# Redesigning a nanobody against a Wzt C-terminal domain protein

A tryptophan in a strand of the target, a Wzt C-terminal domain-containing protein from Baekduia soli, offers its broad ring to a leucine and a proline in the starting nanobody's CDR3.

Target sequence: MTSDGRPATTLEQDRPFSVEFAFDVREPIPTLNLAVSVHNLRGIKVLDESWFDSAPPERGAPGSYVARMTLPAVLPAGSYSLSVWIGSAYETLVWEPDALGIRLEGAVEASDRVVHLRLPWEVRRTDARS

Starting nanobody: QVQLQESGGGLVQAGGSLRLSCAASGNTSNIYRMGWYRQAPGKERELVAGIARNGYTYYADSVKGRFTISRDNAKNTVYLQMNSLKPEDTAVYYCAVLHGPRSSGGEPGFYWGQGTQVTVSS

Structure prediction before any mutation:
């Protein structure tokens, strides 16, 4: 038996990507909230994102929902596991650990770094003559 | 584990004010929100106000404009300023913390305080 019984998604490390999940709400959910956490192969939680981080709480009316979270290209190449949480003001409603496996492909080494950015540098000599 | 210490409840006349405090200690990593709930006799516990980790605040319709939640991040403490109190606000007020997944994995969860009584007399 393999831990890869679920289909793995392979993506480019240097491009943003989106994660979608769908759910149905049967009864109104007070302060519906969603969260996604991402772990690397070493078990380090590299991202932990909640809908409430960027949006005010809303009453979850009955119906069908699709949630989308878009990640910028900040993770090193490597394999990741995503876990999904859905909850209310009062309780956890869904907890799916390791719901999705993602592999980010790229030529860049992914050894000890948790994030991979190409940050701009400015270097100035301060004793230069005009 | 998160331990919650509530204070500030008591008896007050209608129109008065109270300020509740709740300090969180223990494993306070990855708190998604802190909030206040209340339960009057014979009724279900209801959300009163909350503050998310990014600072968004939210209120039940019945308290909007009268109650204000705030947070002192350095002390992991939330406050509920309750103004223009009405007899209908009489309840046991509970502090609650929702934490997200920990670094070791594991399910998000809620921790609840023991509650503090607020009584508003007419």
């Amino acid at each position: 038996m393999t831990s890869d019984g679920r289909p793995a998604t392979t993506l480019e490390q240097d491009r943003p990507f989106s994660v979608e999940f769908a759910f149905d709400v049967r009864e109104p959910i007070p302060t519906l909230n969603l969260a996604v956490s991402v772990h690397n192969l070493r078990g380090i939680k590299v991202l932990d994102e909640s809908w409430f981080d960027s949006a005010p709480p809303e009453r979850g009316a009955p119906g069908s929902y699709v949630a989308r979270m878009t990640l910028p290209a900040v993770l090193p190449a490597g394999s990741y596991s995503l876990s999904v949480w859905i909850g209310s003001a009062y309780e956890t409603l869904v907890w799916e650990p390791d719901a999705l496996g993602i592999r980010l492909e790229g030529a860049v080494e992914a050894s000890d770094r948790v994030v991979h950015l190409r940050l701009p540098w400015e270097v100035r000599r301060t004793d230069a003559r005009s | 584990q998160v331990q919650l210490q509530e204070s500030g409840g008591g008896l007050v006349q209608a129109g008065g004010s109270l300020r509740l405090s709740c300090a969180a200690s223990g494993n306070t990593s990855n708190i998604y929100r802190m909030g206040w709930y209340r339960q009057a006799p014979g009724k279900e516990r209801e959300l009163v106000a909350g503050i998310a980790r990014n600072g968004y605040t939210y209120y039940a319709d019945s308290v909007k404009g009268r109650f204000t939640i705030s947070r002192d991040n350095a002390k992991n403490t939330v406050y509920l300023q309750m103004n223009s109190l009405k007899p209908e606000d009489t309840a046991v007020y509970y502090c609650a913390v929702l934490h997200g997944p920990r670094s070791s994995g594991g399910e998000p969860g809620f921790y609840w305080g023991q509650g503090t009584q607020v009584t508003v007399s007419s």

All structures and binding outcomes here are computed, and none has been measured. Numbering is sequential along each chain and follows no antibody scheme. Each trial modifies the incumbent, the best design so far.

## Trial 1

Q: In the binder, CDR2's R53 forms salt bridges with target D48 and D53, while CDR3's E107 rests against target T92 and W95. Would R53L with E107Y be considered affinity-maturing?

A: No, predicted affinity erodes, and no reliable pose emerges. Leucine cannot pair with the aspartates, a plausible cost, although neither substitution is tested alone.

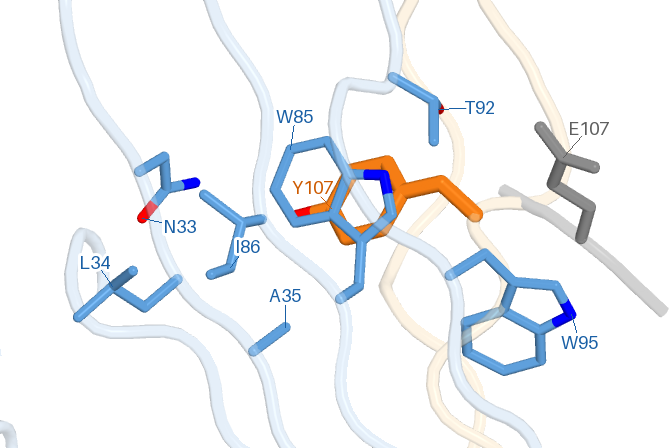
E107Y overlaid on the incumbent's pose near target W85, T92 and W95, with the old side chain gray, the new one orange and target residues blue. The close-ups each come from a single predicted structure, whose polar contacts are dashed; the text goes by what most predictions agree on, which may be fewer bonds.

## Trial 2

Q: Binder R102, in CDR3, only grazes target K45. What is the binding consequence of R102V?

A: Reduced binding is predicted. The variant cannot be placed confidently, and so faint an original contact does not explain the loss.

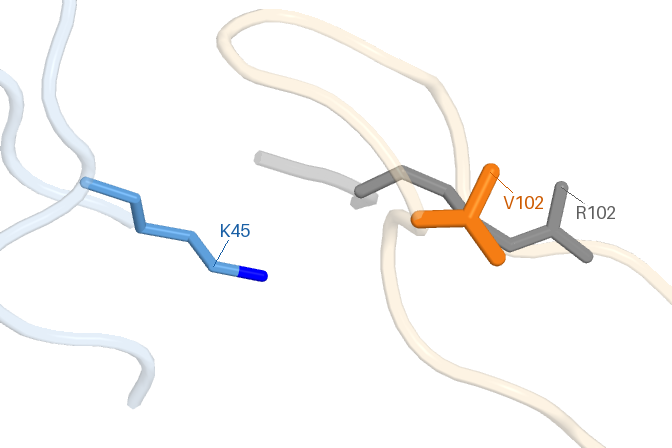
R102V beside target K45.

## Trial 3

Q: Binder F110, in CDR3, lies against target A89, Y90 and E91. Is F110Y harmful or helpful to the complex?

A: Neither; it is predicted to be roughly neutral, so F110 stays. Tyrosine keeps the packing and adds a hydrogen bond to the target's S88 backbone, while binder E107 loses contact with target T92. The shared ring seems to matter more than the hydroxyl.

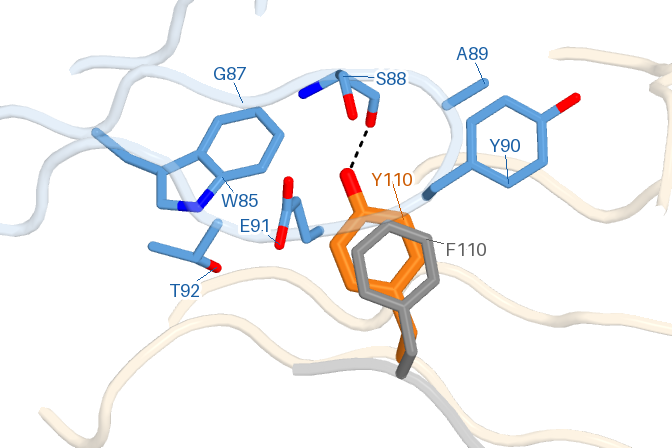
F110Y with target S88, A89, Y90 and E91.

## Trial 4

Q: Were the binder to carry F110K, replacing that same ring on target A89, Y90 and E91, how would it fare?

A: Likely worse than the incumbent, with no dependable pose. Despite the nearby glutamate, a flexible, charged lysine is probably a poor replacement for a flat aromatic surface.

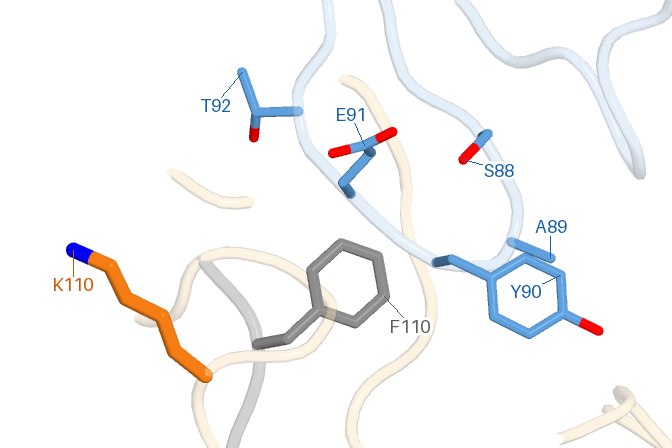
F110K overlaid on the incumbent's pose near target A89, Y90 and E91.

## Trial 5

Q: In the binder's CDR3, P101 touches target W95 and hydrogen-bonds through its backbone to target K45. Binder S103 brushes target H39, G43 and K45. What is the effect of P101K with S103K?

A: Negative, by prediction, and the pose is uncertain. Losing proline's rigidity or adding positive charges near target K45 could each contribute.

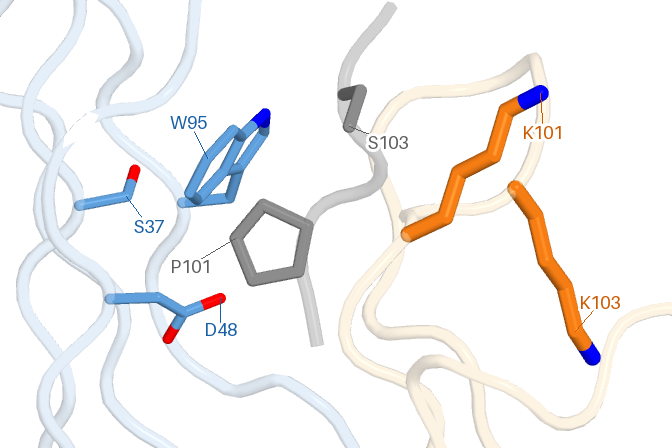
P101K and S103K overlaid on the incumbent's pose near target S37, D48 and W95.

## Trial 6

Q: In CDR3, binder G105 scarcely reaches target H39. Binder P108 sits against target W85 and W95, its backbone hydrogen-bonded to target T92. Would G105N with P108Y mature affinity?

A: No, affinity is expected to fall. No convincing pose results. Tyrosine may be too large for the space by the tryptophans, though G105N could share the blame.

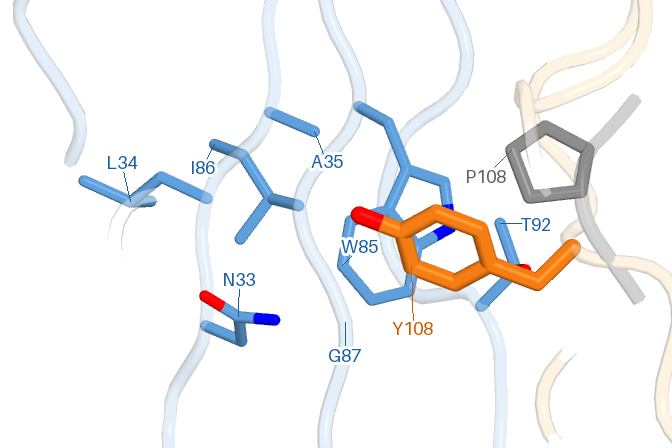
P108Y overlaid on the incumbent's pose near target A35, W85 and T92.

## Trial 7

Q: Binder G106, in CDR3, makes only glancing contact with target W95. How would you summarise the consequence of G106I?

A: Greatly reduced binding is predicted, with no trustworthy pose. The contacts offer little explanation, but a bulky, branched hydrophobic residue may disturb the loop.

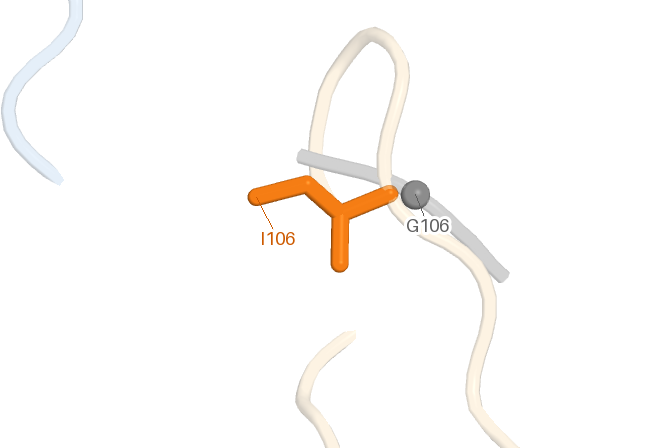
G106I, with no target residue close enough to draw.

## Trial 8

Q: P108D changes only the binder proline resting on target W85 and W95. Is it harmful or helpful?

A: Very harmful, according to the prediction, and the pose is unresolved. Placing a carboxylate against those rings probably costs it its surrounding water without supplying a charged partner.

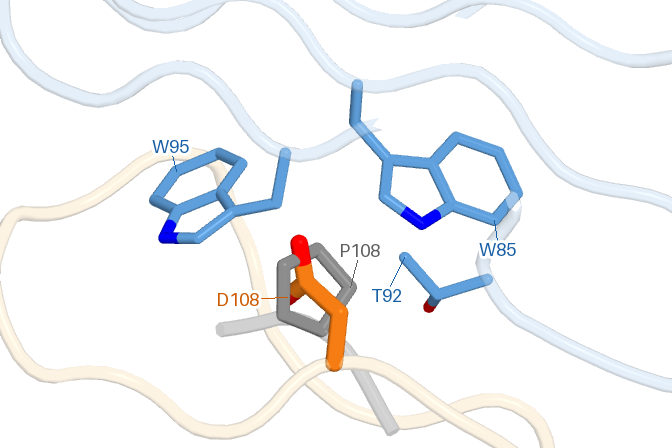
P108D overlaid on the incumbent's pose near target W85, T92 and W95.

## Trial 9

Q: Binder N54, in CDR2, touches target D53 and hydrogen-bonds to its backbone, while binder G106 grazes target W95. Were the binder to carry N54Y and G106D, how would it fare?

A: Likely better than the incumbent, and both substitutions carry forward. Binder Y54 lies against target D53 without the hydrogen bond, and binder D106 remains peripheral. Binder R53 gains packing against target D53, while binder Y58 leaves target P57. Better packing around that aspartate may help, but neither substitution can be credited alone.

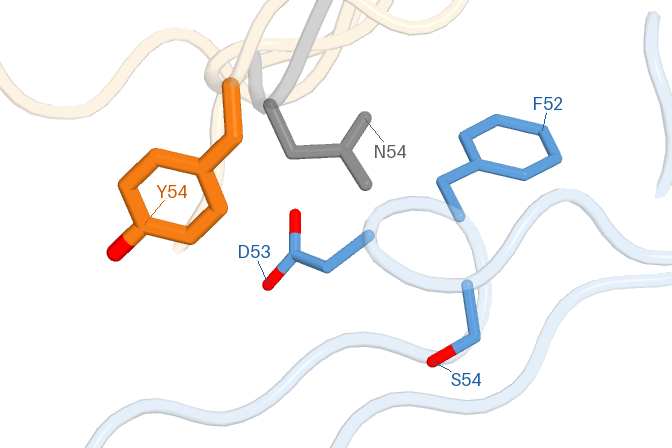
N54Y with target F52, D53 and S54.

## Trial 10

Q: Binder Y56, in CDR2, now contacts target A55, and binder S104, in CDR3, contacts target H39. What is the effect of Y56P with S104G?

A: Negative, and strongly so in the prediction. No pose is reliable. Proline removes an aromatic ring and constrains the backbone, while glycine loosens it, so either loop could be disrupted.

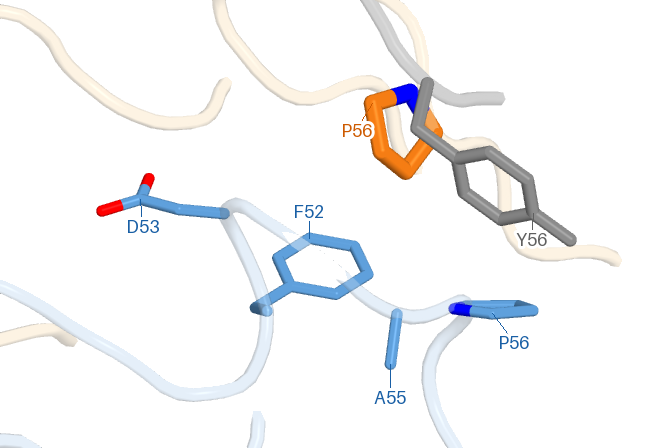
Y56P with target F52, D53, A55 and P56.

## Trial 11

Q: Binder R33, in CDR1, leans on target F52. Would R33M be considered affinity-maturing?

A: Yes, predicted affinity improves, and this variant becomes the incumbent. Methionine keeps the contact, and binder Y58 regains target P57. An uncharged, hydrophobic side chain probably suits the phenyl ring better here than arginine does.

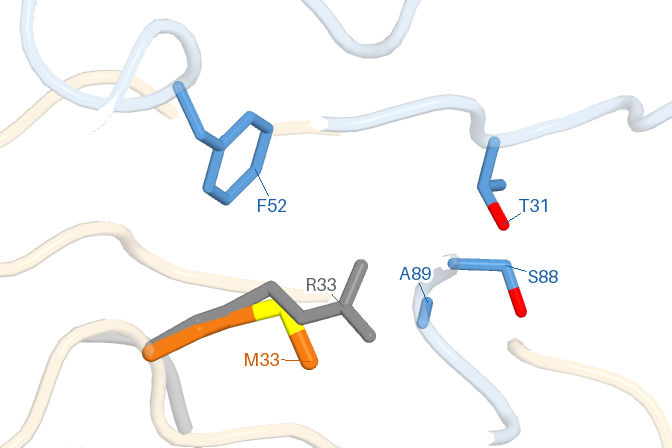
R33M with target T31, F52, S88 and A89.

## Trial 12

Q: Binder Y54 rests on target D53, and binder S104 on target H39. What is the binding consequence of Y54W with S104A?

A: Reduced binding is predicted. Both contacts persist, and the alanine also reaches target G43. Target T92 gains packing and a hydrogen bond from binder E107 but loses its bond to the binder's P108 backbone. These exchanges do not clearly explain the decline.

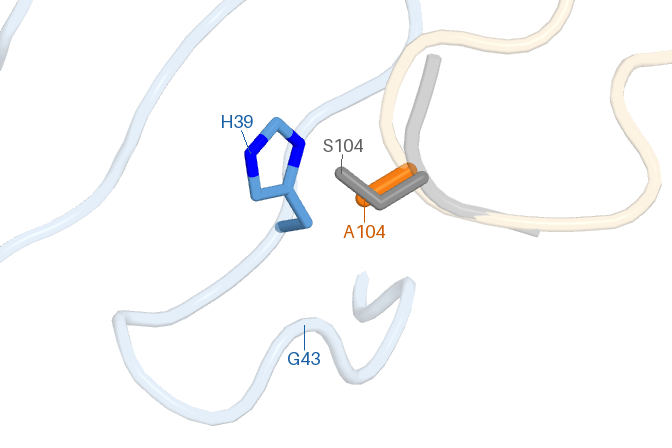
S104A with target H39 and G43.

## Trial 13

Q: Binder Y58, in CDR2, touches target P57, while binder P108 meets target W85 and W95. Is Y58F with P108I harmful or helpful?

A: Harmful, as modelled. Binder F58 contacts target F52 instead, and isoleucine still meets both tryptophans. The lost hydroxyl or the lost proline constraint may be responsible.

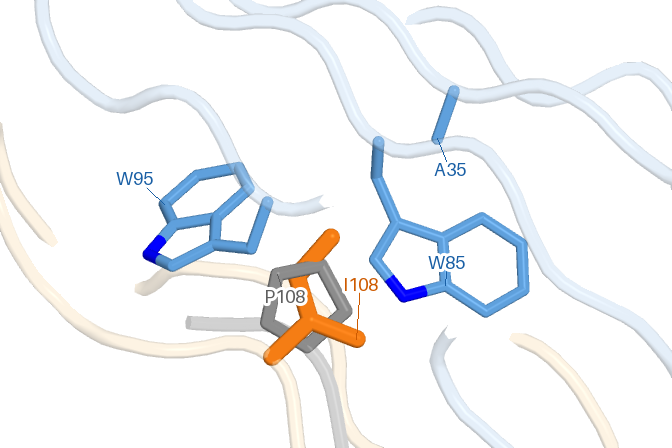
P108I with target A35, W85 and W95.

## Trial 14

Q: Binder M33 contacts target F52, and binder E107 contacts target W95. Were the binder to carry M33F and E107K, how would it fare?

A: Likely better than the incumbent, so both are kept. Binder F33 spans target F52 and A89, and binder K107 stays on target W95. Binder Y56 gains a hydrogen bond to the target's S54 backbone and binder Y58 reaches target E58, although binder P108 loses its bond to target T92. Broader aromatic packing or lysine's charge near tryptophan could help, but their shares are unknown.

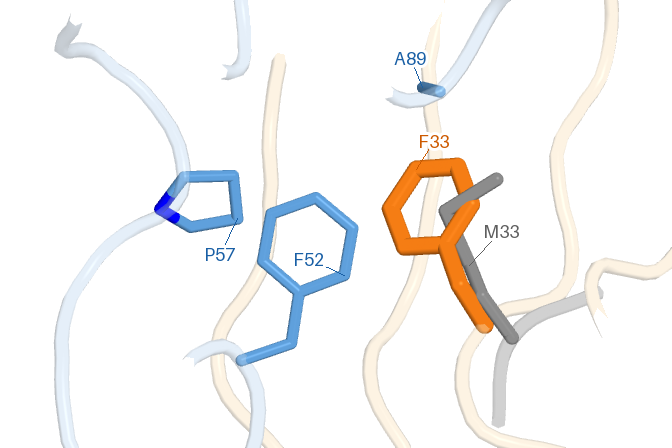
M33F with target F52, P57 and A89.

## Trial 15

Q: Binder Y54 lies on target D53, and binder F110 covers target A89, Y90 and E91. What is the effect of Y54F with F110D?

A: Negative, by a large predicted margin. Binder F54 keeps its contact, but binder D110 only skims target Y90. In the binder's framework, Y37 loses its hold on target A89, and backbone hydrogen bonding to target Y90 moves from binder L47 to G35 and W36. Replacing a ring with an acid near target E91 is the likelier cause, though it is not isolated.

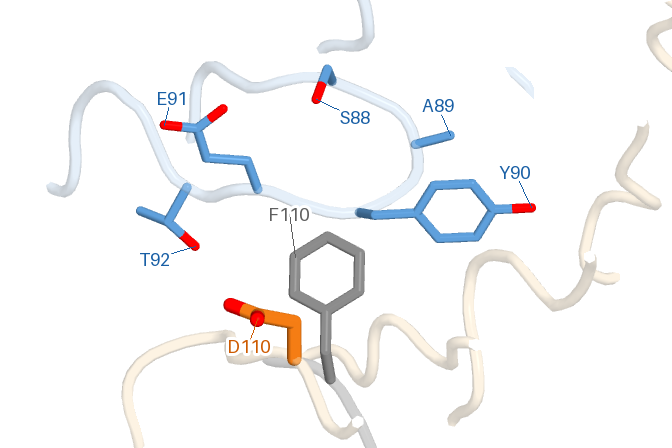
F110D with target A89, Y90 and E91.

## Trial 16

Q: Binder Y32, in CDR1, contacts target A35, D48 and S50 and hydrogen-bonds to that aspartate. Would Y32W mature affinity?

A: No, predicted affinity stays about flat, and Y32 remains. Tryptophan keeps the hydrogen bond and lies against target A35, S50 and W85. Salt bridges appear from binder R53 and K64 to target D48 and E58, respectively, without a net gain. Either ring seems adequate.

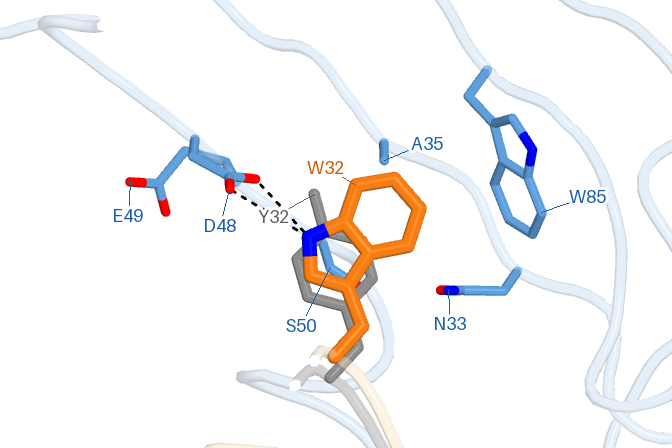
Y32W with target A35, D48, S50 and W85.

## Trial 17

Q: Binder P108 still nestles against target W85 and W95. How would you summarise the consequence of P108M?

A: Reduced binding is expected. Methionine retains both tryptophans and adds target A35, while binder N30 and R53 gain polar links to target K45 and D48, respectively. The added contacts do not explain a loss, which suggests that proline's compact shape or rigidity matters.

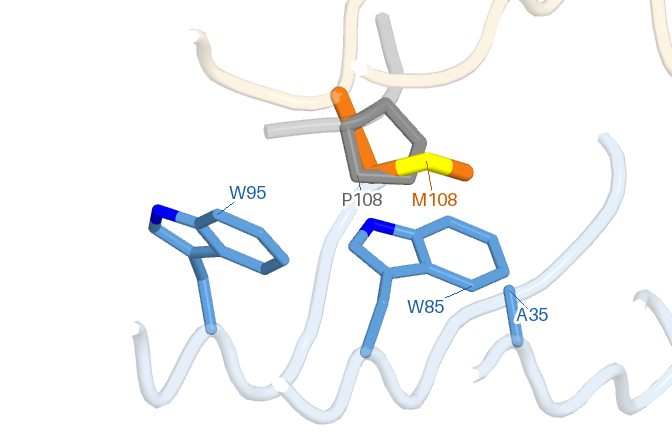
P108M with target A35, W85 and W95.

## What the target wants from a binder

The best design comes from trial 14. It carries R33F, N54Y, G106D and E107K, has a confidently modelled interface, and is predicted to bind far better than the start.

Final nanobody: QVQLQESGGGLVQAGGSLRLSCAASGNTSNIYFMGWYRQAPGKERELVAGIARYGYTYYADSVKGRFTISRDNAKNTVYLQMNSLKPEDTAVYYCAVLHGPRSSGDKPGFYWGQGTQVTVSS

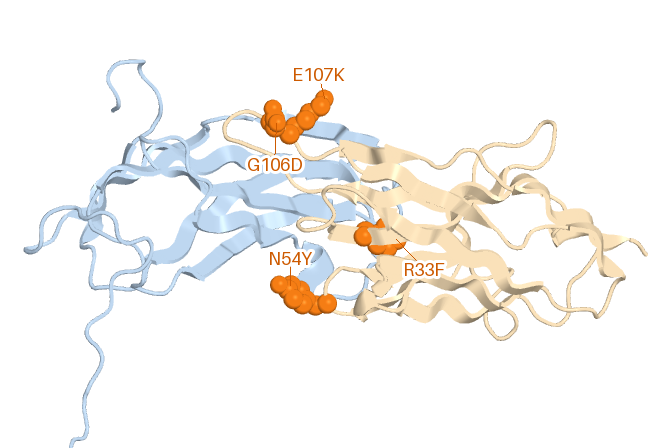
The final complex, with the target pale blue, the binder pale orange and side chains that differ from the start as orange spheres.

The predictions favor a hydrophobic residue at binder position 33 against target F52, an aromatic ring at binder position 110 over target A89 to E91, and proline at binder position 108 against target W85 and W95. Binder position 32 accepts tyrosine or tryptophan, each bonding to target D48. The favored design also keeps binder R53 by the target's aspartates, and framework Y37 and L47 against target A89 and Y90. Binder Y54 with D106, and F33 with K107, are supported only as pairs.

The predictions disfavor charge at binder position 110, replacement of binder P108, and the CDR3 substitutions R102V and G106I, even though those last positions hardly meet the target.